The target is Glutaredoxin 2 from Micrococcales.

Target sequence: MMITVLTQESCPSCVNAKNTLAQLSDEYPLDVVEVPLASAEGRELANRVGIVFAPGILIDGELFSYGRLSEKKLRRHLSSLEWPATTVPTRKY

Starting binder sequence: GPKYKSAADVIRALIEEAEKRGQKEIAEALKEALEIVEKEKSPELDKFLSESLNSGYAIFADIVFNSPEGLELARNFVKMIENFFND

Predicted complex (target, then binder):
């Protein structure tokens, strides 16, 4: 699963979002890519998904979170998905 | 460093910029954002918006004032503020 983080400088909420994603990458097969809003790609993405500042979290190219990332919301989303057998979230049989 | 001390102050600066550009509908959307910020008086919302808009002022202005979708983007900004405390 590709997760794009749209970021900007001096952004505590971006730091929190990246830390949350790093933690969840230990539990789920997340491919996290950071794209600065100052970049041409970042501005194009922001315009396409309808945001004007960071953080913006895109899951598979779709806007998931704009502004503050909720870990609770993200965990709920990830746990609702089907994953390849080698990366299935811990489940007791 | 931050240029403005509060979210209200940076939003007022953006309103002034929109008015100087003759972008009346964008200015009205930003005034709606200002009203919410001034009514809520939330320190958490104020800190989030002031930090984000001070550090990203030029990016915000470029995206909102120079994009064909600028009005929609300004209205999405208002919606984000309205829903700031929703999970």
């Amino acid at each position: 699963m590709m997760i794009t983080v749209l970021t900007q400088e001096s952004c505590p909420s971006c730091v929190n979002a990246k830390n949350t994603l790093a933690q969840l990458s230990d539990e789920y097969p997340l491919d996290v890519v950071e794209v600065p809003l100052a970049s041409a790609e970042g501005r194009e993405l922001a315009n396409r998904v309808g945001i004007v500042f960071a953080p913006g979290i895109l899951i598979d190219g779709e806007l998931f979170s704009y502004g503050r990332l909720s870990e609770k919301k993200l965990r709920r989303h990830l746990s609702s998905l089907e994953w390849p057998a080698t990366t299935v979230p811990t489940r007791k049989y | 460093g931050p240029k403005y001390k509060s979210a209200a102050d940076v939003i007022r600066a953006l309103i002034e910029e929109a008015e100087k550009r003759g972008q009346k509908e964008i200015a009205e959307a930003l005034k709606e954002a200002l009203e919410i910020v001034e009514k809520e008086k939330s320190p958490e919302l104020d800190k989030f918006l002031s930090e984000s808009l001070n550090s990203g002022y030029a990016i915000f202005a470029d995206i909102v004032f120079n994009s064909p979708e600028g009005l929609e983007l300004a209205r999405n900004f208002v919606k984000m503020i309205e829903n700031f405390f929703n999970d």

All structures and outcomes here are computed: each verdict rests on the score of a predicted interface, and nothing is measured at the bench.

## Trial 1: Position 59

The substitution is I to M at position 59, in binder helix 3, where isoleucine rests against target L37 and A38. The result is superior by the score and becomes the parent. M59 reaches target F53 instead, and binder L73, M80 and F85 gain contacts, though others, including the salt bridge from binder D62 to target R43, disappear. A flexible side chain with no branch next to the backbone may let the helix settle more comfortably.

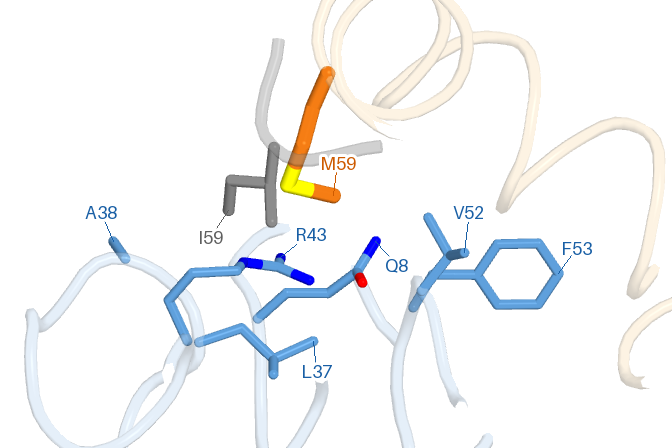
I to M at position 59, with the old side chain gray, the new one orange and target residues, including L37, A38 and F53, blue. The close-ups each come from a single predicted structure, whose polar contacts are dashed; the description keeps to bonds found in a majority of the models.

## Trial 2: Position 73

Binder L73, in helix 4, lies against target G50, I51 and V52. Changing L to W at position 73 gives a design far inferior by the score. Tryptophan touches target N47 and V52 but leaves G50 and I51, and binder M80 loses target G67. The ring is probably too bulky to sit close to this loop.

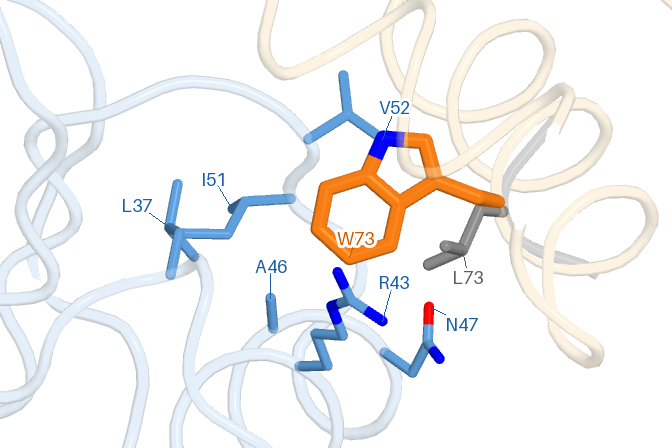
L to W at position 73 near target N47, I51 and V52, with the old binder overlaid on the new pose.

## Trial 3: Position 87

The binder's last residue, D87, forms a salt bridge with target R68, a hydrogen bond with S70 and a backbone hydrogen bond with R76, and touches K72. D to Y at position 87 is inferior by the score. Tyrosine lies against target R68, L69 and S70 without those polar bonds, suggesting that this basic patch prefers a carboxylate.

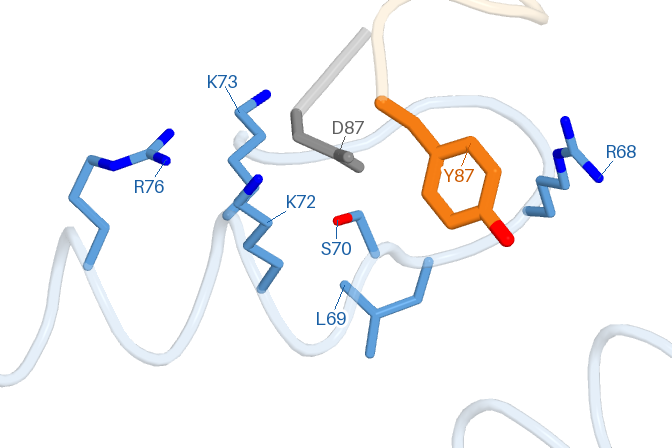
D to Y at position 87, with target R68, S70, K72 and R76.

## Trial 4: Position 85

F to Y at position 85 adds a hydroxyl to a binder loop residue that makes a backbone hydrogen bond with target R68. The score is essentially unchanged, and the parent stays. The bond persists, and the hydroxyl appears to find no partner on the target.

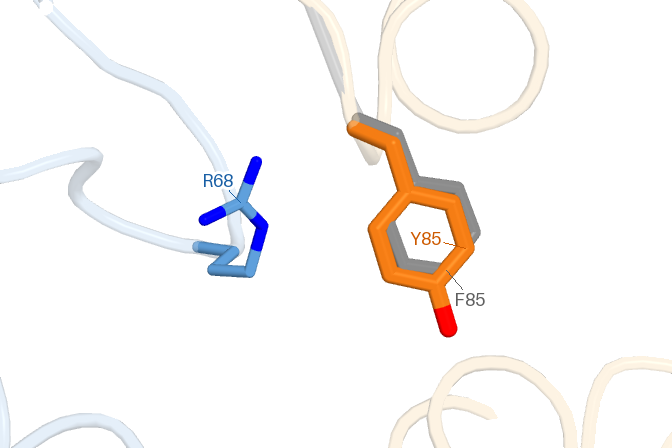
F to Y at position 85, beside target R68.

## Trial 5: Position 77

In binder helix 4, F77 presses against target F53. With F to H at position 77, the design is inferior by the score. Histidine still touches F53, so the contacts alone do not explain the drop. A smaller, more polar ring may be a poorer partner for that hydrophobic side chain.

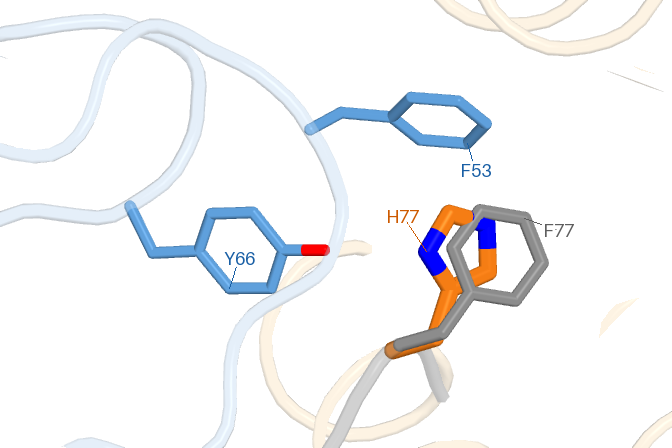
F to H at position 77, with target F53 and Y66.

## Trial 6: Position 80

M to V at position 80 replaces a helix 4 residue that spans target F53, Y66 and G67. By the score, the variant is far inferior. The prediction cannot place the binder reliably, so there are no new contacts to interpret. Short, branched valine plausibly lacks methionine's reach and flexibility.

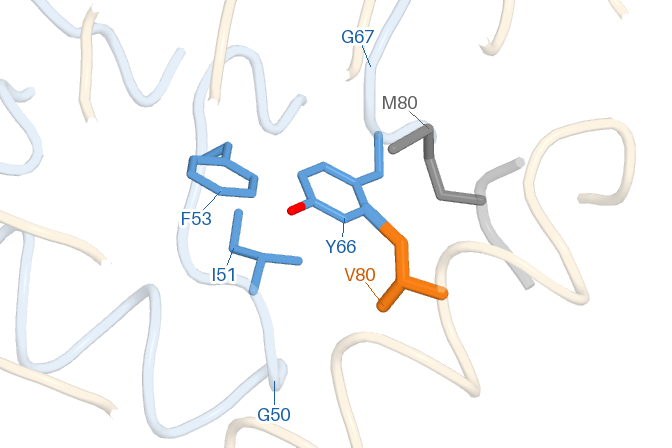
M to V at position 80, with target F53, Y66 and G67.

## Trial 7: Position 59

The parent's M59 touches target F53. M to L at position 59 scores about level, so methionine is retained. Leucine turns to target L37 and R43, and the salt bridge from binder D62 to R43 returns. Touching F53 from here thus seems optional, with another medium-sized hydrophobic residue serving equally well.

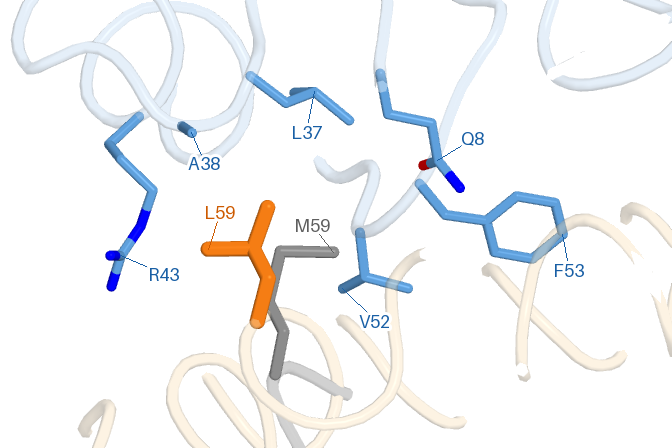
M to L at position 59, among target L37, R43 and F53.

## Trial 8: Position 85

F to L at position 85 removes the ring from the binder residue that has a backbone hydrogen bond with target R68. This proves inferior by the score. Leucine makes no lasting target contact, and binder D87 loses target S70 and K72. Since tyrosine is tolerated, an aromatic ring may help position the binder's tail.

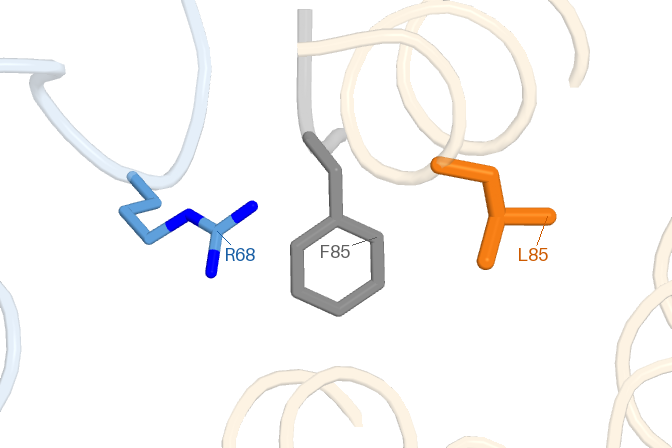
F to L at position 85, beside target R68.

## Trial 9: Position 44

Binder E44, in helix 3, only grazes target R68 in the parent. The substitution E to H at position 44 is inferior by the score. Histidine has no consistent contact with the target. Even without a firm salt bridge, glutamate may supply a useful attraction to the arginine.

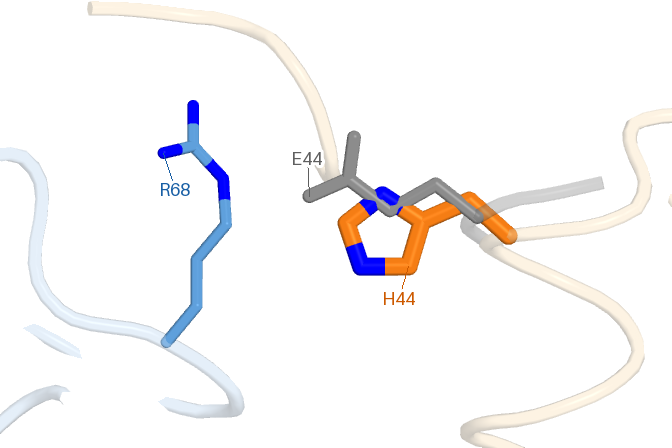
E to H at position 44, with target R68.

## Trial 10: Position 59

M to W at position 59 puts a large ring where methionine meets target F53. The variant comes out inferior by the score. Tryptophan contacts target L37, A46 and V52, and despite gains elsewhere, binder F60, L73 and M80 lose target F53, I51 and G67, respectively. Its bulk likely shifts the central packing.

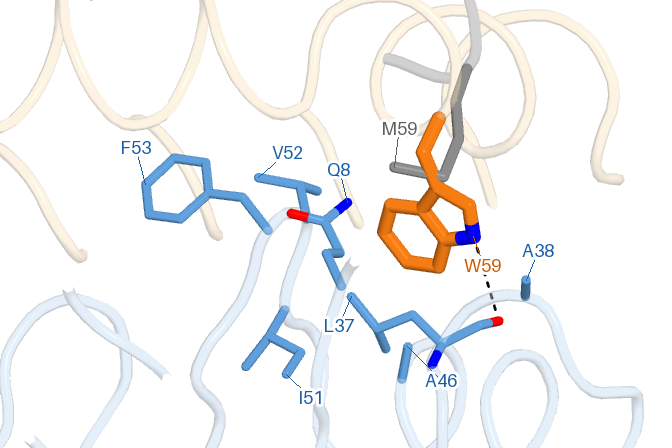
M to W at position 59, among target L37, A46, V52 and F53.

## Trial 11: Position 60

Binder F60, in helix 3, covers target V52 and F53. After F to V at position 60, the design is inferior by the score. Valine keeps only V52, and binder F85 and D87 lose their bonds to target R68, although binder E44 gains a salt bridge there. Valine is apparently too short to reach F53.

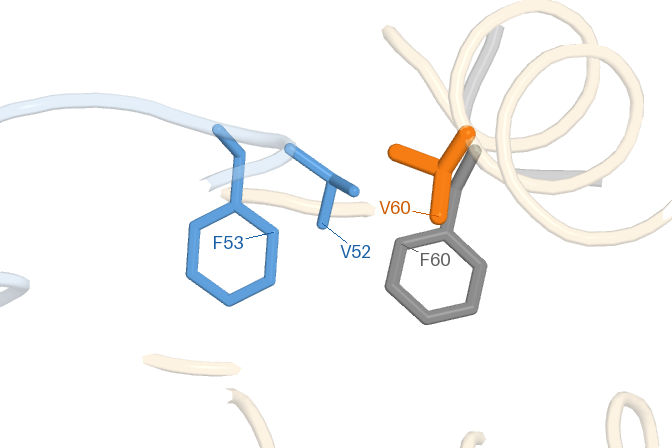
F to V at position 60, with target V52 and F53.

## Trial 12: Position 80

M to L at position 80 brings a side chain of similar size to the spot facing target F53, Y66 and G67. It is far inferior by the score. Leucine holds F53 and Y66 but misses G67, and binder F85 loses its bond to target R68. Together with the valine result, this suggests that the site needs a slender, unbranched chain.

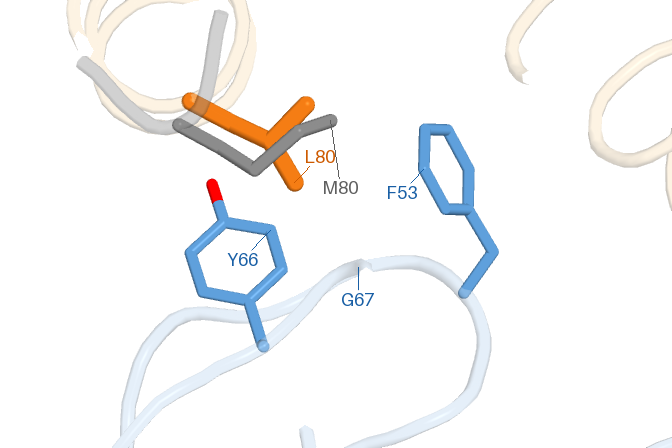
M to L at position 80, with target F53, Y66 and G67.

## Trial 13: Position 76

Binder N76, in helix 4, sits against target G50 and hydrogen bonds to its backbone. N to Y at position 76 leaves the design far inferior by the score. No dependable arrangement of the complex emerges. A glycine allows close approach, so tyrosine probably crowds the loop while also sacrificing the amide's bond.

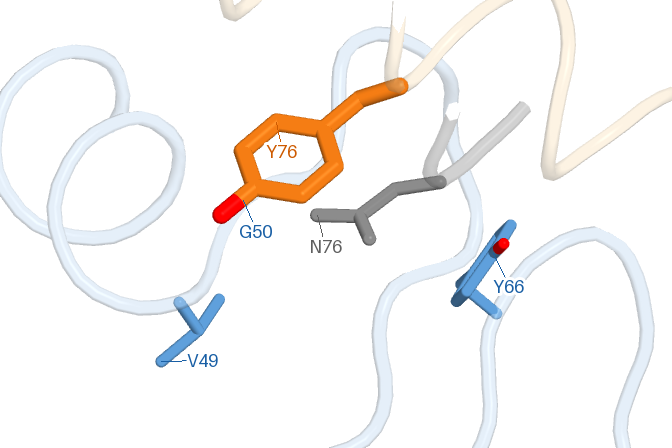
N to Y at position 76, near target V49, G50 and Y66.

## Trial 14: Position 52

S to W at position 52 enlarges a helix 3 residue lying against target F53. The score rates this variant far inferior. Tryptophan still meets F53, but binder I63, M80 and F85 lose target R43, G67 and R68, respectively. Such scattered losses suggest that the rigid ring wedges the binder out of position.

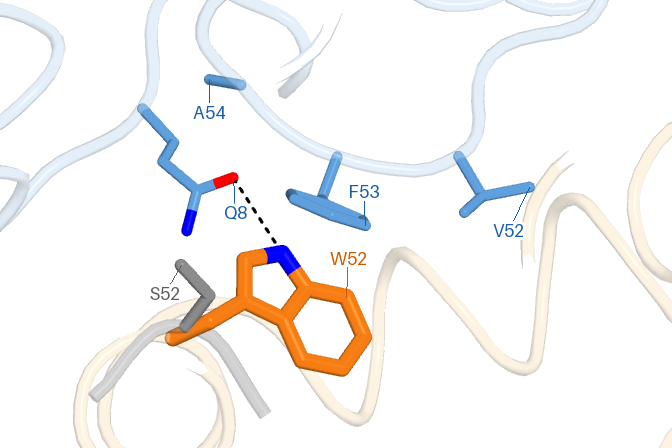
S to W at position 52, near target Q8, F53 and A54.

## Trial 15: Position 87

D to G at position 87 strips the side chain from the residue engaging target R68, S70, K72 and R76. The design is inferior to the parent by the score. Glycine merely brushes target K73, and a new salt bridge from binder E44 to target R68 does not compensate. As with tyrosine, losing the acidic side chain is the likely cost.

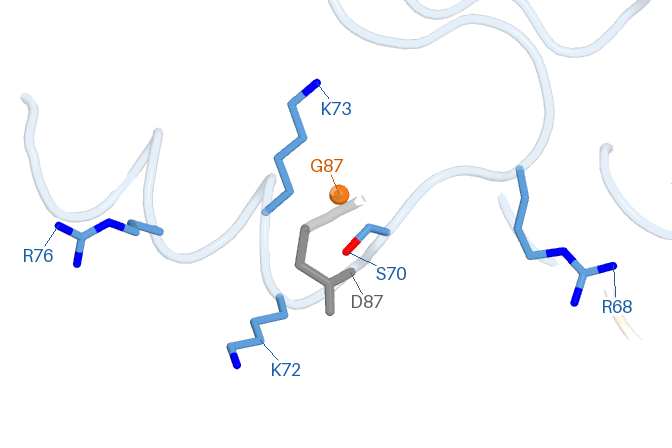
D to G at position 87, with target R68, S70, K72, K73 and R76.

## Trial 16: Position 86

In the binder's tail, N86 has only glancing contact with target R68 and S70. N to Y at position 86 makes no appreciable difference to the score and is not kept. Tyrosine finds no stable partner on the target, so this side chain probably contributes little to the interface.

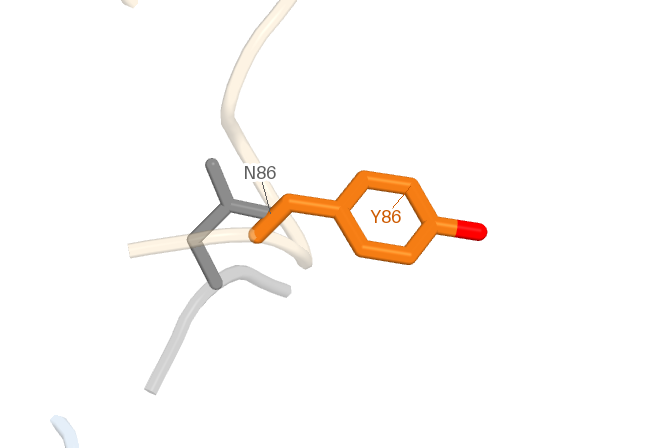
N to Y at position 86, with no target residue near enough to draw.

## Trial 17: Position 56

Binder G56, in helix 3, has no consistent target contact. G to S at position 56 is superior by the score, and this design becomes the parent. Serine hydrogen bonds to target Q8 while the other contacts hold. The gain may come from that bond, from steadying the helix by replacing glycine, or from both.

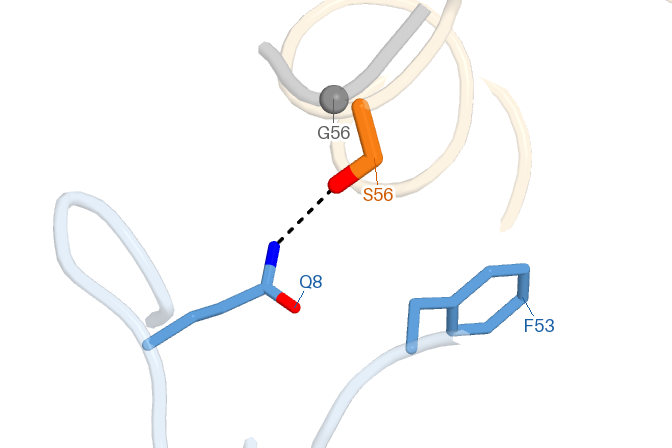
G to S at position 56, with target Q8 and F53.

## Trial 18: Position 52

S to Q at position 52 lengthens the binder residue resting on target F53. By the score the variant is superior, and it is kept. Glutamine retains F53 and hydrogen bonds to the backbone of target A54, while binder S56 loses its bond to target Q8 and binder M59 loses a contact with target V52. Unlike tryptophan, a flexible chain with a polar tip seems able to slip alongside F53 to the backbone beyond.

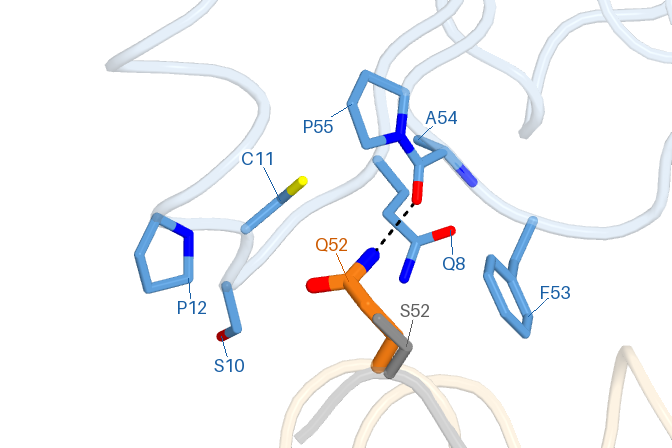
S to Q at position 52, with target Q8, F53, A54 and P55.

## The final design and its interface

The best design carries I to M at position 59, G to S at position 56 and S to Q at position 52. It is far superior to the start by the score, and its interface is predicted with confidence.

Final binder sequence: GPKYKSAADVIRALIEEAEKRGQKEIAEALKEALEIVEKEKSPELDKFLSEQLNSSYAMFADIVFNSPEGLELARNFVKMIENFFND

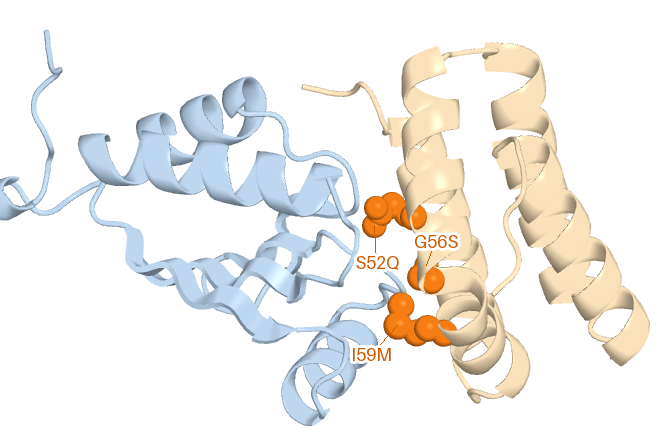
The final complex, with the target pale blue, the binder pale orange and side chains that differ from the start as orange spheres.

The predictions favor a close hydrophobic fit around target V52 and F53, built from binder F48, L53, M59, F60, I63, L73, F77 and M80. Among the residues tried, they prefer methionine at 80, leucine at 73, phenylalanine at 60 and 77, and methionine or leucine at 59.

Around that core, they favor binder amides that bond to the target's backbone, Q52 to A54 and N76 to G50, along with serine at 56. Near target R68, the binder does best with acidic residues at 44 and 87 and an aromatic residue at 85.

The changes to avoid most are large rings at binder positions 52, 73 and 76 and branched side chains at 80. Tryptophan at 59, a short residue at 60, a polar ring at 77 and removal of either acid also weaken the predicted interface.